# Side-chain swaps in a nanobody against a Butyrivibrio ABC transporter ATP-binding protein

The target, an ABC transporter ATP-binding protein from Butyrivibrio or possibly one domain of it: MIKLNNLTVAYNDNTVISDLTYEFAKGSTAITGSSGIGKTSLINAILSLVPYKGTIESDEKYSVVFQEDRLCPYLTAFKNVRLVCNDKDKITDGFAAMGLSDCMNEKVISLSGGMKRRVAILRAVLADYTTIIMDEPFKGLDADTRLSVMNYVKKMTSGKSVLLVTHDLSEAGFFNCNILNL

The starting binder, a 126-residue nanobody: QVQLQESGGGLVQAGGSLRLSCAASGSIFDFYWYGWYRQAPGKEREFVAGIGRSGRTNYADSVKGRFTISRDNAKNTVYLQMNSLKPEDTAVYYCAVRDLLRPFRASGSPGSMDYWGQGTQVTVSS

Folding the sequences together gives this model.
Amino acid sequence: MIKLNNLTVAYNDNTVISDLTYEFAKGSTAITGSSGIGKTSLINAILSLVPYKGTIESDEKYSVVFQEDRLCPYLTAFKNVRLVCNDKDKITDGFAAMGLSDCMNEKVISLSGGMKRRVAILRAVLADYTTIIMDEPFKGLDADTRLSVMNYVKKMTSGKSVLLVTHDLSEAGFFNCNILNL
Amino acid sequence: QVQLQESGGGLVQAGGSLRLSCAASGSIFDFYWYGWYRQAPGKEREFVAGIGRSGRTNYADSVKGRFTISRDNAKNTVYLQMNSLKPEDTAVYYCAVRDLLRPFRASGSPGSMDYWGQGTQVTVSS
Repeated sequence: MIKLNNLTVAYNDNTVISDLTYEFAKGSTAITGSSGIGKTSLINAILSLVPYKGTIESDEKYSVVFQEDRLCPYLTAFKNVRLVCNDKDKITDGFAAMGLSDCMNEKVISLSGGMKRRVAILRAVLADYTTIIMDEPFKGLDADTRLSVMNYVKKMTSGKSVLLVTHDLSEAGFFNCNILNL
Repeated sequence: QVQLQESGGGLVQAGGSLRLSCAASGSIFDFYWYGWYRQAPGKEREFVAGIGRSGRTNYADSVKGRFTISRDNAKNTVYLQMNSLKPEDTAVYYCAVRDLLRPFRASGSPGSMDYWGQGTQVTVSS
């Protein structure tokens, strides 16, 4: 459970979140709205990465899919996932589910952007967490790939809390999200 | 294994300047956030300055205008330029980083860091 009390986030004189009170119950919540910086700033405040006024109460262990993939470029795709998961069979099954079996032993620096994105998602979902936060995780994936990835993510996040930043309400529906519109 | 080594501390008279450096080794990726913290005898560790991957900086009110944080990504090094030093700035200064590769718990303002240095003593005499 994550509880925001009168949360305000500002950069110098530019307020991007003003006096927000909200409780993220267990389960899935979609964070929506037209302001990209507001949604990203909320995530960063929840993660204690930026200063804020008000309080955030949480006992969650976070795994995160940021807008940037944050992969280790000189490790293989497989080794990137090994940083957070010790079950080699689970990792191999995950690469297959992501359509990445043929490249899992390639260094991340040689992968396409869409392949890097899927490796980043896989690493985050296979980690040991109570809440996963995903910032537009499926943006830029073609429709068939997106559906496959979303199905896998829904399976692997079963029993976990999910915070999904998205502008696509069909994604929110797919994960059966409560809606927080910013 | 990530290791952080601070350097540049020492004894300086009030009004003087020091430049602290923190070199990171064993890193396989750029860290998301670098911070400087300090701890005076008998006090809790406090935030001094931070710099994010984009270069955005943040300072504690007590040092704003006197201290400047900067980073050199090619060297995996963060710096703290400390000017107009006061006896109240006397403390052990620690650098800290956050890599965000592994799951973590977030708590409060920016103080949940992944790795900490050993610290360097700064002493400002009157």

Numbering runs sequentially along each chain and follows no antibody scheme. The target site includes a largely hydrophobic stretch from Leu47 to Pro51, a strand carrying Lys61 and Tyr62, and a loop carrying Arg70. The nanobody's third binding loop, CDR3, lies against target Leu47, Leu49 and that strand. CDR1 sits by target Arg70, and CDR2 reaches target Tyr11 and Pro51.

All structures and outcomes here are computed, and none has been confirmed by experiment. Each round makes swaps in the best binder so far, called the reference.

## Round 1: Arg56Asn/Arg102Val

Predicted affinity after Arg56Asn/Arg102Val stands below that of the reference, the starting design. Binder Arg56 rests against target Tyr11, while binder Arg102 grazes target Leu83 and Val84. The variant cannot be placed reliably, so its contacts are unknown. Both swaps remove reach and positive charge, and either could be responsible.

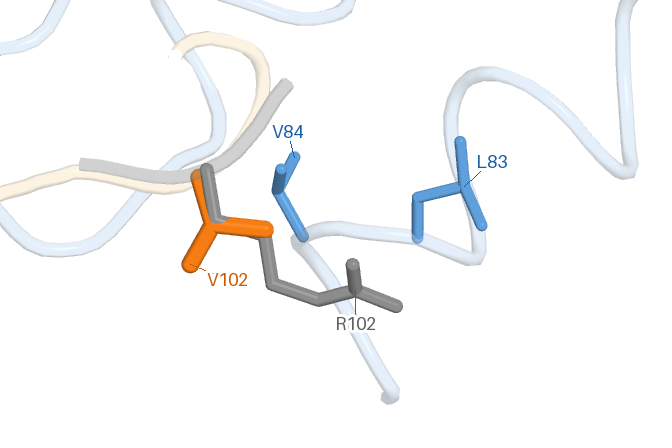
Arg102Val beside target Leu83 and Val84, with the old side chain gray, the new one orange and target residues blue. These views use one predicted model apiece and draw its polar contacts as dashes; the text goes by what most predictions agree on, which may be fewer bonds.

## Round 2: Arg53Lys/Ala106Asn

Arg53Lys/Ala106Asn is predicted to leave the nanobody less able to bind the target. Binder Arg53 lies near the like charge of target Arg70, and lysine keeps that charge. Binder Ala106 nestles against target Leu47 and Tyr62, where a larger, polar asparagine may fit poorly. No dependable structure emerges to check this.

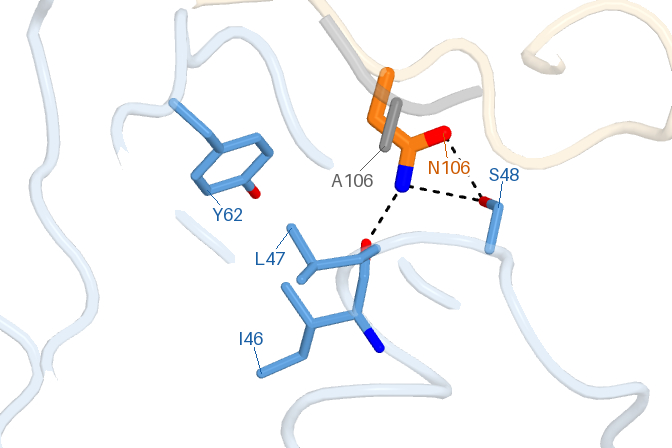
Ala106Asn among target Ile46, Leu47, Ser48 and Tyr62.

## Round 3: Arg56Val/Pro103Tyr

In the Arg56Val/Pro103Tyr variant, modelled binding is far weaker than in the reference. Binder Pro103 fits against target Lys61, Ala127 and Asp128, and the variant's placement is uncertain. Tyrosine adds bulk and removes proline's backbone constraint, though the swap beside target Tyr11 may also contribute.

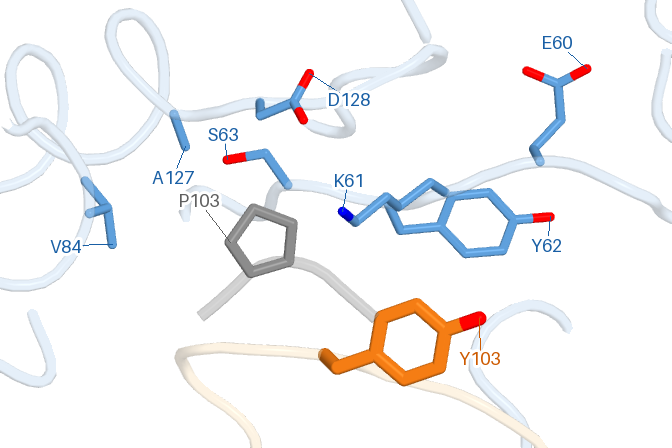
Pro103Tyr overlaid on the reference pose, near target Lys61, Ala127 and Asp128.

## Round 4: Trp33Tyr

All told, the Trp33Tyr variant is predicted to bind about as well as the reference. Either aromatic ring only brushes target Leu49, which may explain the tolerance. Binder Ile28 loses its contact with target Cys72 at no evident cost. The starting design remains the reference.

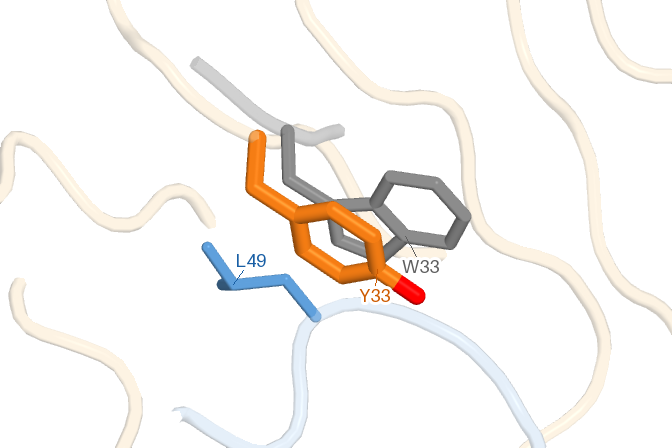
Trp33Tyr next to target Leu49.

## Round 5: Gly108Phe

The Gly108Phe variant, built from the reference, is predicted to be the stronger binder. Glycine only skims target Ser48 and Tyr52, whereas phenylalanine lies against Ser48 and plausibly buries more surface.

Other contacts shift too. Binder Phe31 meets target Arg70, and binder Arg56 meets target Val50. Binder Ile28 leaves target Cys72, and binder Tyr32 leaves target Leu49 and Arg70. The gain belongs to this swap, but perhaps not solely to its own contact. This variant becomes the reference.

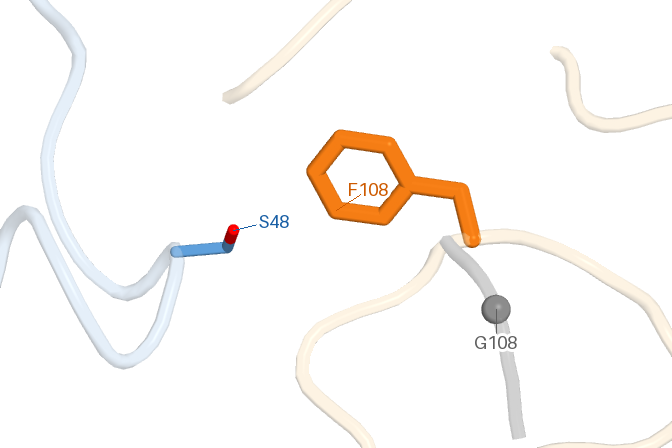
Gly108Phe beside target Ser48, with the earlier binder overlaid on the variant's pose.

## Round 6: Leu100Tyr/Phe104Lys

Relative to the reference, Leu100Tyr/Phe104Lys makes the nanobody a far poorer predicted binder. Binder Leu100 touches target Leu49. Binder Phe104 covers target Leu47 and Val64, and its backbone hydrogen-bonds to that of target Tyr62. The variant has no trustworthy pose. Lysine would bring charge to a hydrophobic patch, but its effect cannot be separated from the tyrosine's.

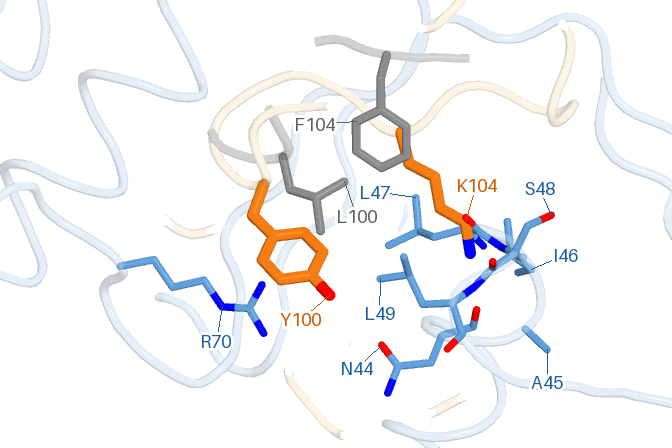
Leu100Tyr/Phe104Lys overlaid on the reference pose, near target Leu47, Leu49 and Arg70.

## Round 7: Phe29Leu/Ala106Leu

Computed affinity after Phe29Leu/Ala106Leu falls below that of the reference. Binder Phe29 leans on target Cys72, while its replacement finds no lasting partner. Binder Leu106 keeps alanine's contacts with target Leu47 and Tyr62.

Elsewhere, binder Ser54 replaces Arg56 against target Val50, binder Phe104 gains packing with target Tyr62, and binder Phe108 parts from target Ser48. The cost could come from the missing ring or from CDR3 adjusting to a larger residue.

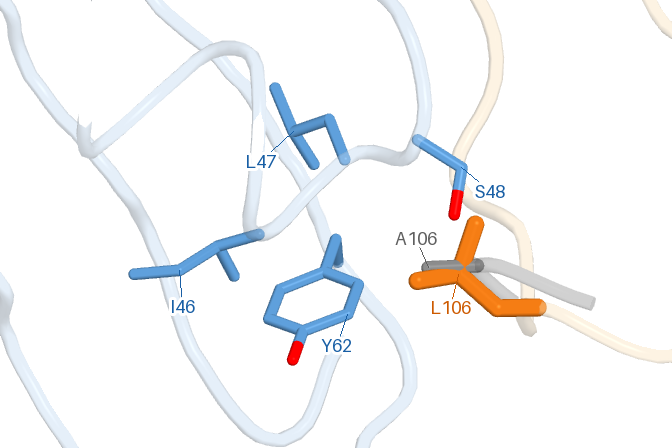
Ala106Leu with target Ile46, Leu47, Ser48 and Tyr62.

## Round 8: Arg56Pro/Ala106Glu

Arg56Pro/Ala106Glu is expected to leave the nanobody much less able to bind. In the reference, binder Arg56 contacts target Val50, and binder Ala106 contacts target Leu47 and Tyr62. The new arrangement is unresolved. Proline may distort CDR2, and glutamate may be costly to bury against nonpolar neighbors.

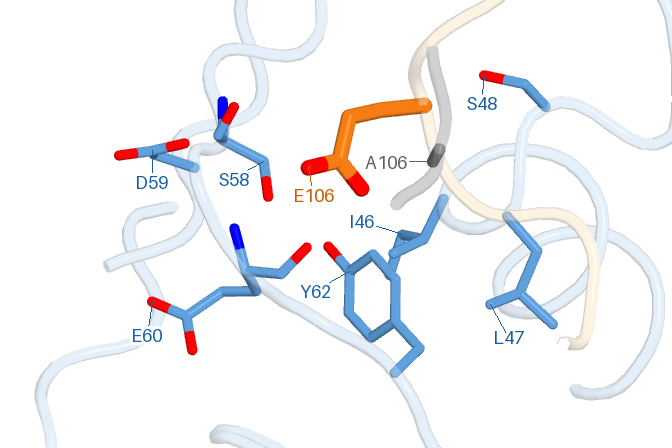
Ala106Glu overlaid on the reference pose, near target Leu47, Asp59, Glu60 and Tyr62.

## Round 9: Leu101Trp/Ala106Tyr

In the Leu101Trp/Ala106Tyr variant, the predicted hold on the target is far weaker than in the reference. Binder Leu101 lies along target Arg70 and Arg123, and binder Ala106 sits against target Leu47 and Tyr62. Large rings may crowd either spot, although the variant gives no reliable structure to show it.

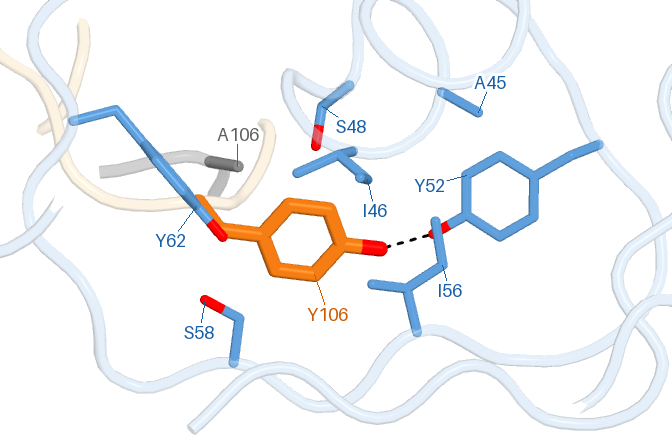
Ala106Tyr among target Ile46, Ser48, Tyr52 and Tyr62.

## Round 10: Phe31Ile/Pro103Ile

Overall, the Phe31Ile/Pro103Ile variant is modelled to bind far more weakly. It gives up the ring lying on target Arg70 and the proline against target Lys61, Ala127 and Asp128, and its own contacts cannot be read. Flat aromatic faces suit arginine and proline shapes loops, so both losses could matter.

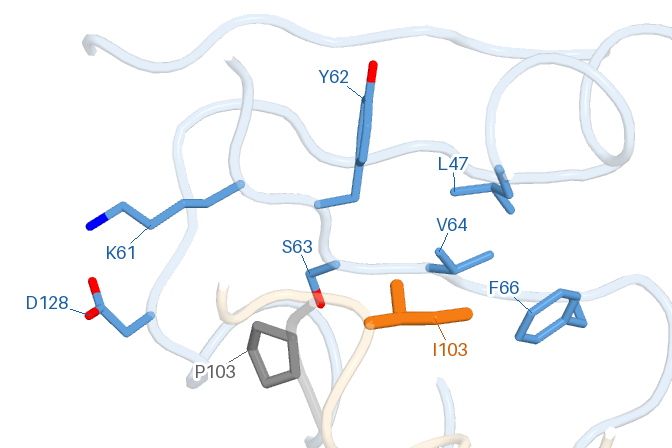
Pro103Ile near target Lys61, Tyr62, Val64 and Asp128.

## Round 11: Pro103Val

Made from the reference, the Pro103Val variant is by far the weaker predicted binder. This swap isolates the proline that meets target Lys61, Ala127 and Asp128, and without it no convincing pose appears. Valine is nonpolar and similar in size, which suggests that the ring itself matters, perhaps by positioning binder Phe104 for its backbone hydrogen bond.

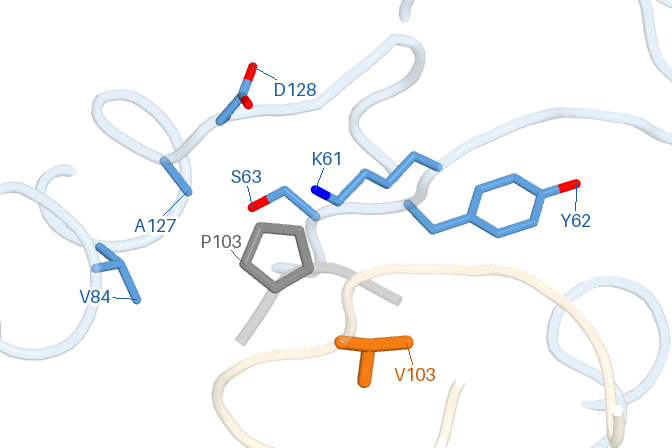
Pro103Val overlaid on the reference pose, beside target Lys61, Ala127 and Asp128.

## Round 12: Thr57Ile/Pro103Val

Compared with the reference, Thr57Ile/Pro103Val gives a much poorer binder in the prediction. Binder Thr57 makes only glancing contact with target Pro51, and where isoleucine would sit is unclear. Pro103Val alone causes a large drop, so this round says little about position 57 beyond a failure to compensate.

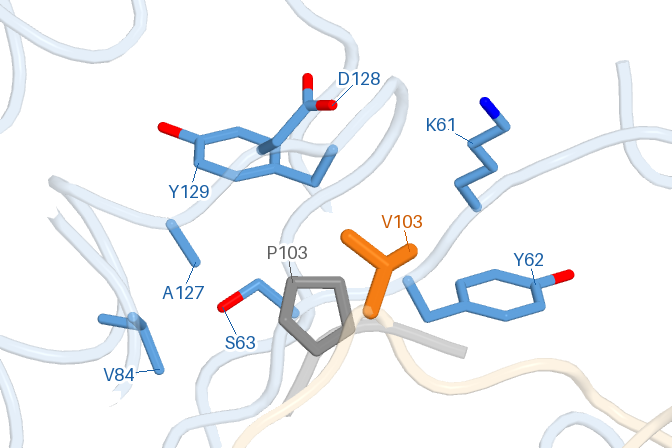
Pro103Val with target Lys61, Tyr62, Ala127 and Asp128.

## Round 13: Leu100Tyr/Arg102Tyr

Predicted affinity after Leu100Tyr/Arg102Tyr stands far below that of the reference. Binder Leu100 rests on target Leu49, and in this reference binder Arg102 hydrogen-bonds to the backbone of target Leu83. Tyrosine may be too bulky for the first role or badly shaped for the second, but the modelled complex is too uncertain to tell.

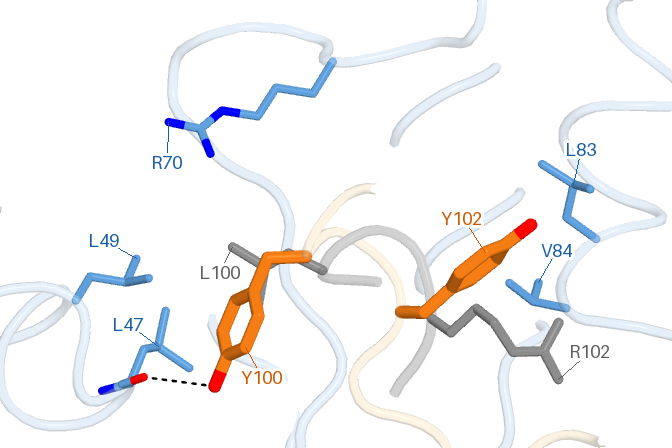
Leu100Tyr/Arg102Tyr near target Leu49, Arg70, Leu83 and Val84.

## Round 14: Arg102Glu

Arg102Glu is predicted to leave the nanobody far less able to bind. Arginine can donate a hydrogen bond to the backbone of target Leu83, which the shorter, negative glutamate cannot. The single swap shows that this position is sensitive. Without a settled pose, the lost bond and the reversed charge both remain possible causes.

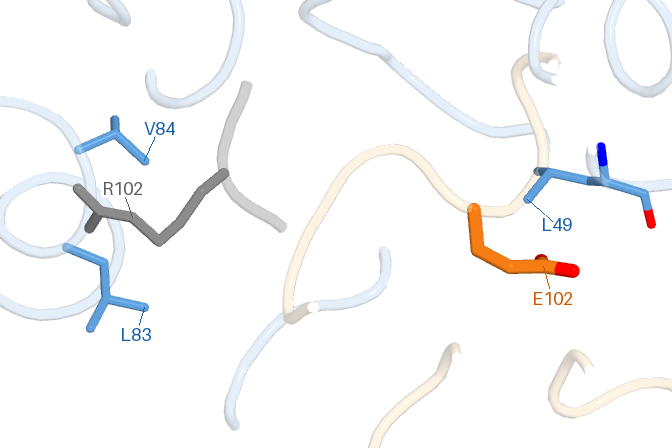
Arg102Glu overlaid on the reference pose, with target Leu49, Leu83 and Val84.

## Round 15: Pro103Val/Phe108Met

In the Pro103Val/Phe108Met variant, computed binding is much weaker than in the reference. Methionine replaces the ring against target Ser48, and the resulting contacts are undetermined. Losing the proline could explain the drop by itself, so methionine cannot be judged. The reference still carries only Gly108Phe.

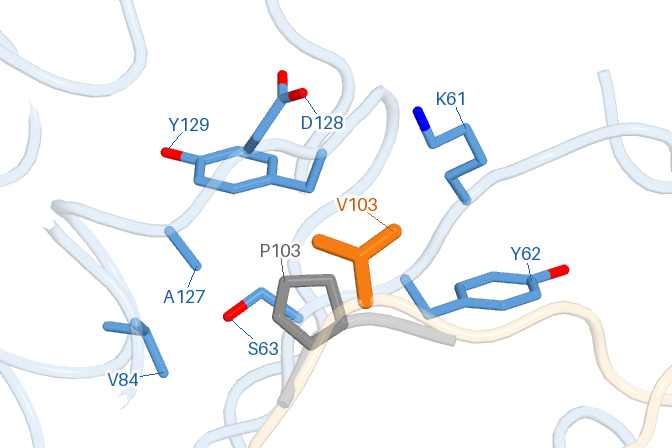
Pro103Val among target Lys61, Val84, Ala127 and Asp128.

## Round 16: Ser54Glu/Ser107Gly

All told, the Ser54Glu/Ser107Gly variant is predicted to bind far more strongly. Neither serine has a consistent target contact. Binder Glu54 forms a salt bridge with target Arg70, despite also approaching the like charge of target Glu68. The backbone of binder Gly107 hydrogen-bonds to target Ser48, perhaps because glycine allows conformations that serine resists.

Binder Leu101 loses contact with target Arg123. Either swap could supply the net gain, and both enter the reference.

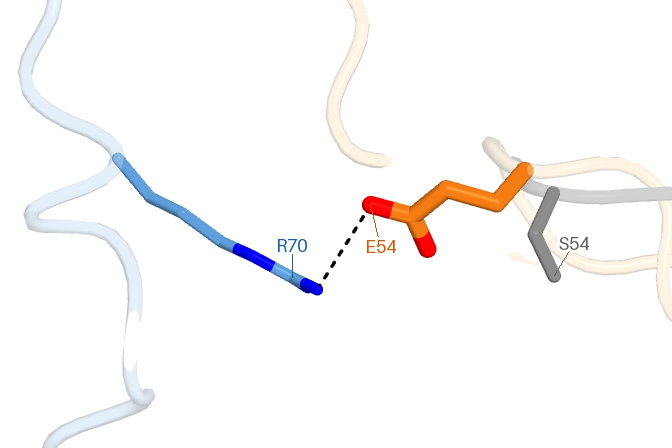
Ser54Glu beside target Arg70.

## Round 17: Gly52Ser/Arg56Tyr

The Gly52Ser/Arg56Tyr variant, built from that reference, is the stronger binder in the prediction. Binder Ser52 lightly touches target Leu49, where glycine has no stable contact. Binder Tyr56 meets target Tyr11 and Val50 just as arginine does, but a rigid ring may suit these largely nonpolar partners better. The contacts do not settle which swap helps, and both are kept.

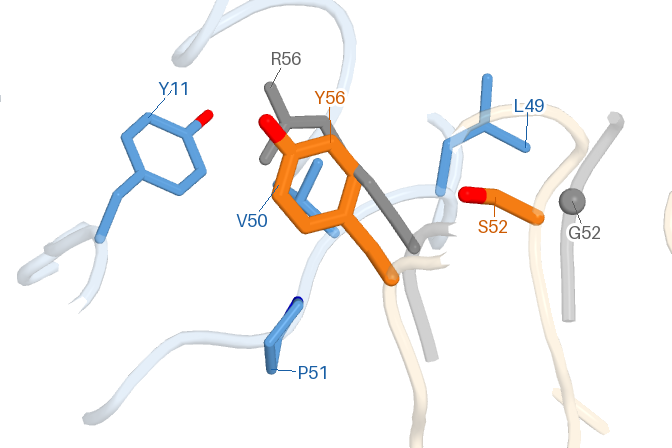
Gly52Ser/Arg56Tyr with target Tyr11, Leu49, Val50 and Pro51.

## The final design: Gly52Ser/Ser54Glu/Arg56Tyr/Ser107Gly/Gly108Phe

The best design overall has a confidently modelled interface and is predicted to bind far better than the start.

Its sequence: QVQLQESGGGLVQAGGSLRLSCAASGSIFDFYWYGWYRQAPGKEREFVAGISREGYTNYADSVKGRFTISRDNAKNTVYLQMNSLKPEDTAVYYCAVRDLLRPFRAGFSPGSMDYWGQGTQVTVSS

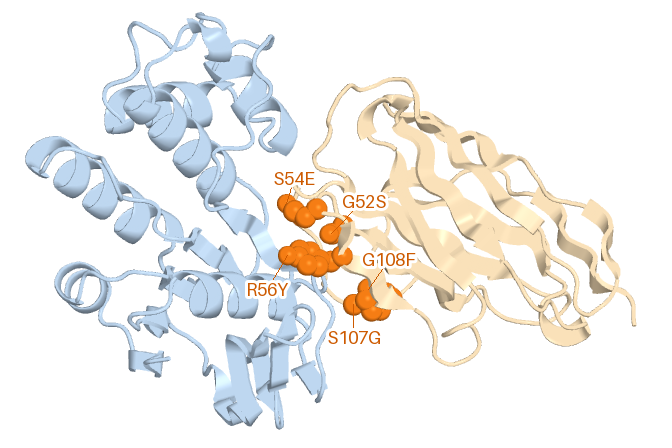
The whole final complex, with the target pale blue, the binder pale orange and side chains that differ from the start as orange spheres.

## What this target wants from a binder

The predictions favor preserving the core of CDR3. The clearest evidence, from single swaps, supports binder Pro103 against target Lys61, Ala127 and Asp128, binder Arg102 at the backbone of target Leu83, and binder Phe108 on target Ser48.

Paired swaps give less direct support to the binder's hydrophobic Leu100, Leu101 and Phe104, its small Ala106 and Gly107, and its aromatic Phe29 and Phe31. In CDR2, the favored combination has serine at 52, an acid at 54 facing target Arg70, and an aromatic ring at 56 against target Tyr11 and Val50.

The predictions disfavor replacing binder Pro103 or reversing the charge at 102. More tentatively, they disfavor tyrosine at binder position 100, charge at 104, and bulk or polarity at 106. They reward leaving those close contacts intact and building on nearby positions that make little use of the target surface.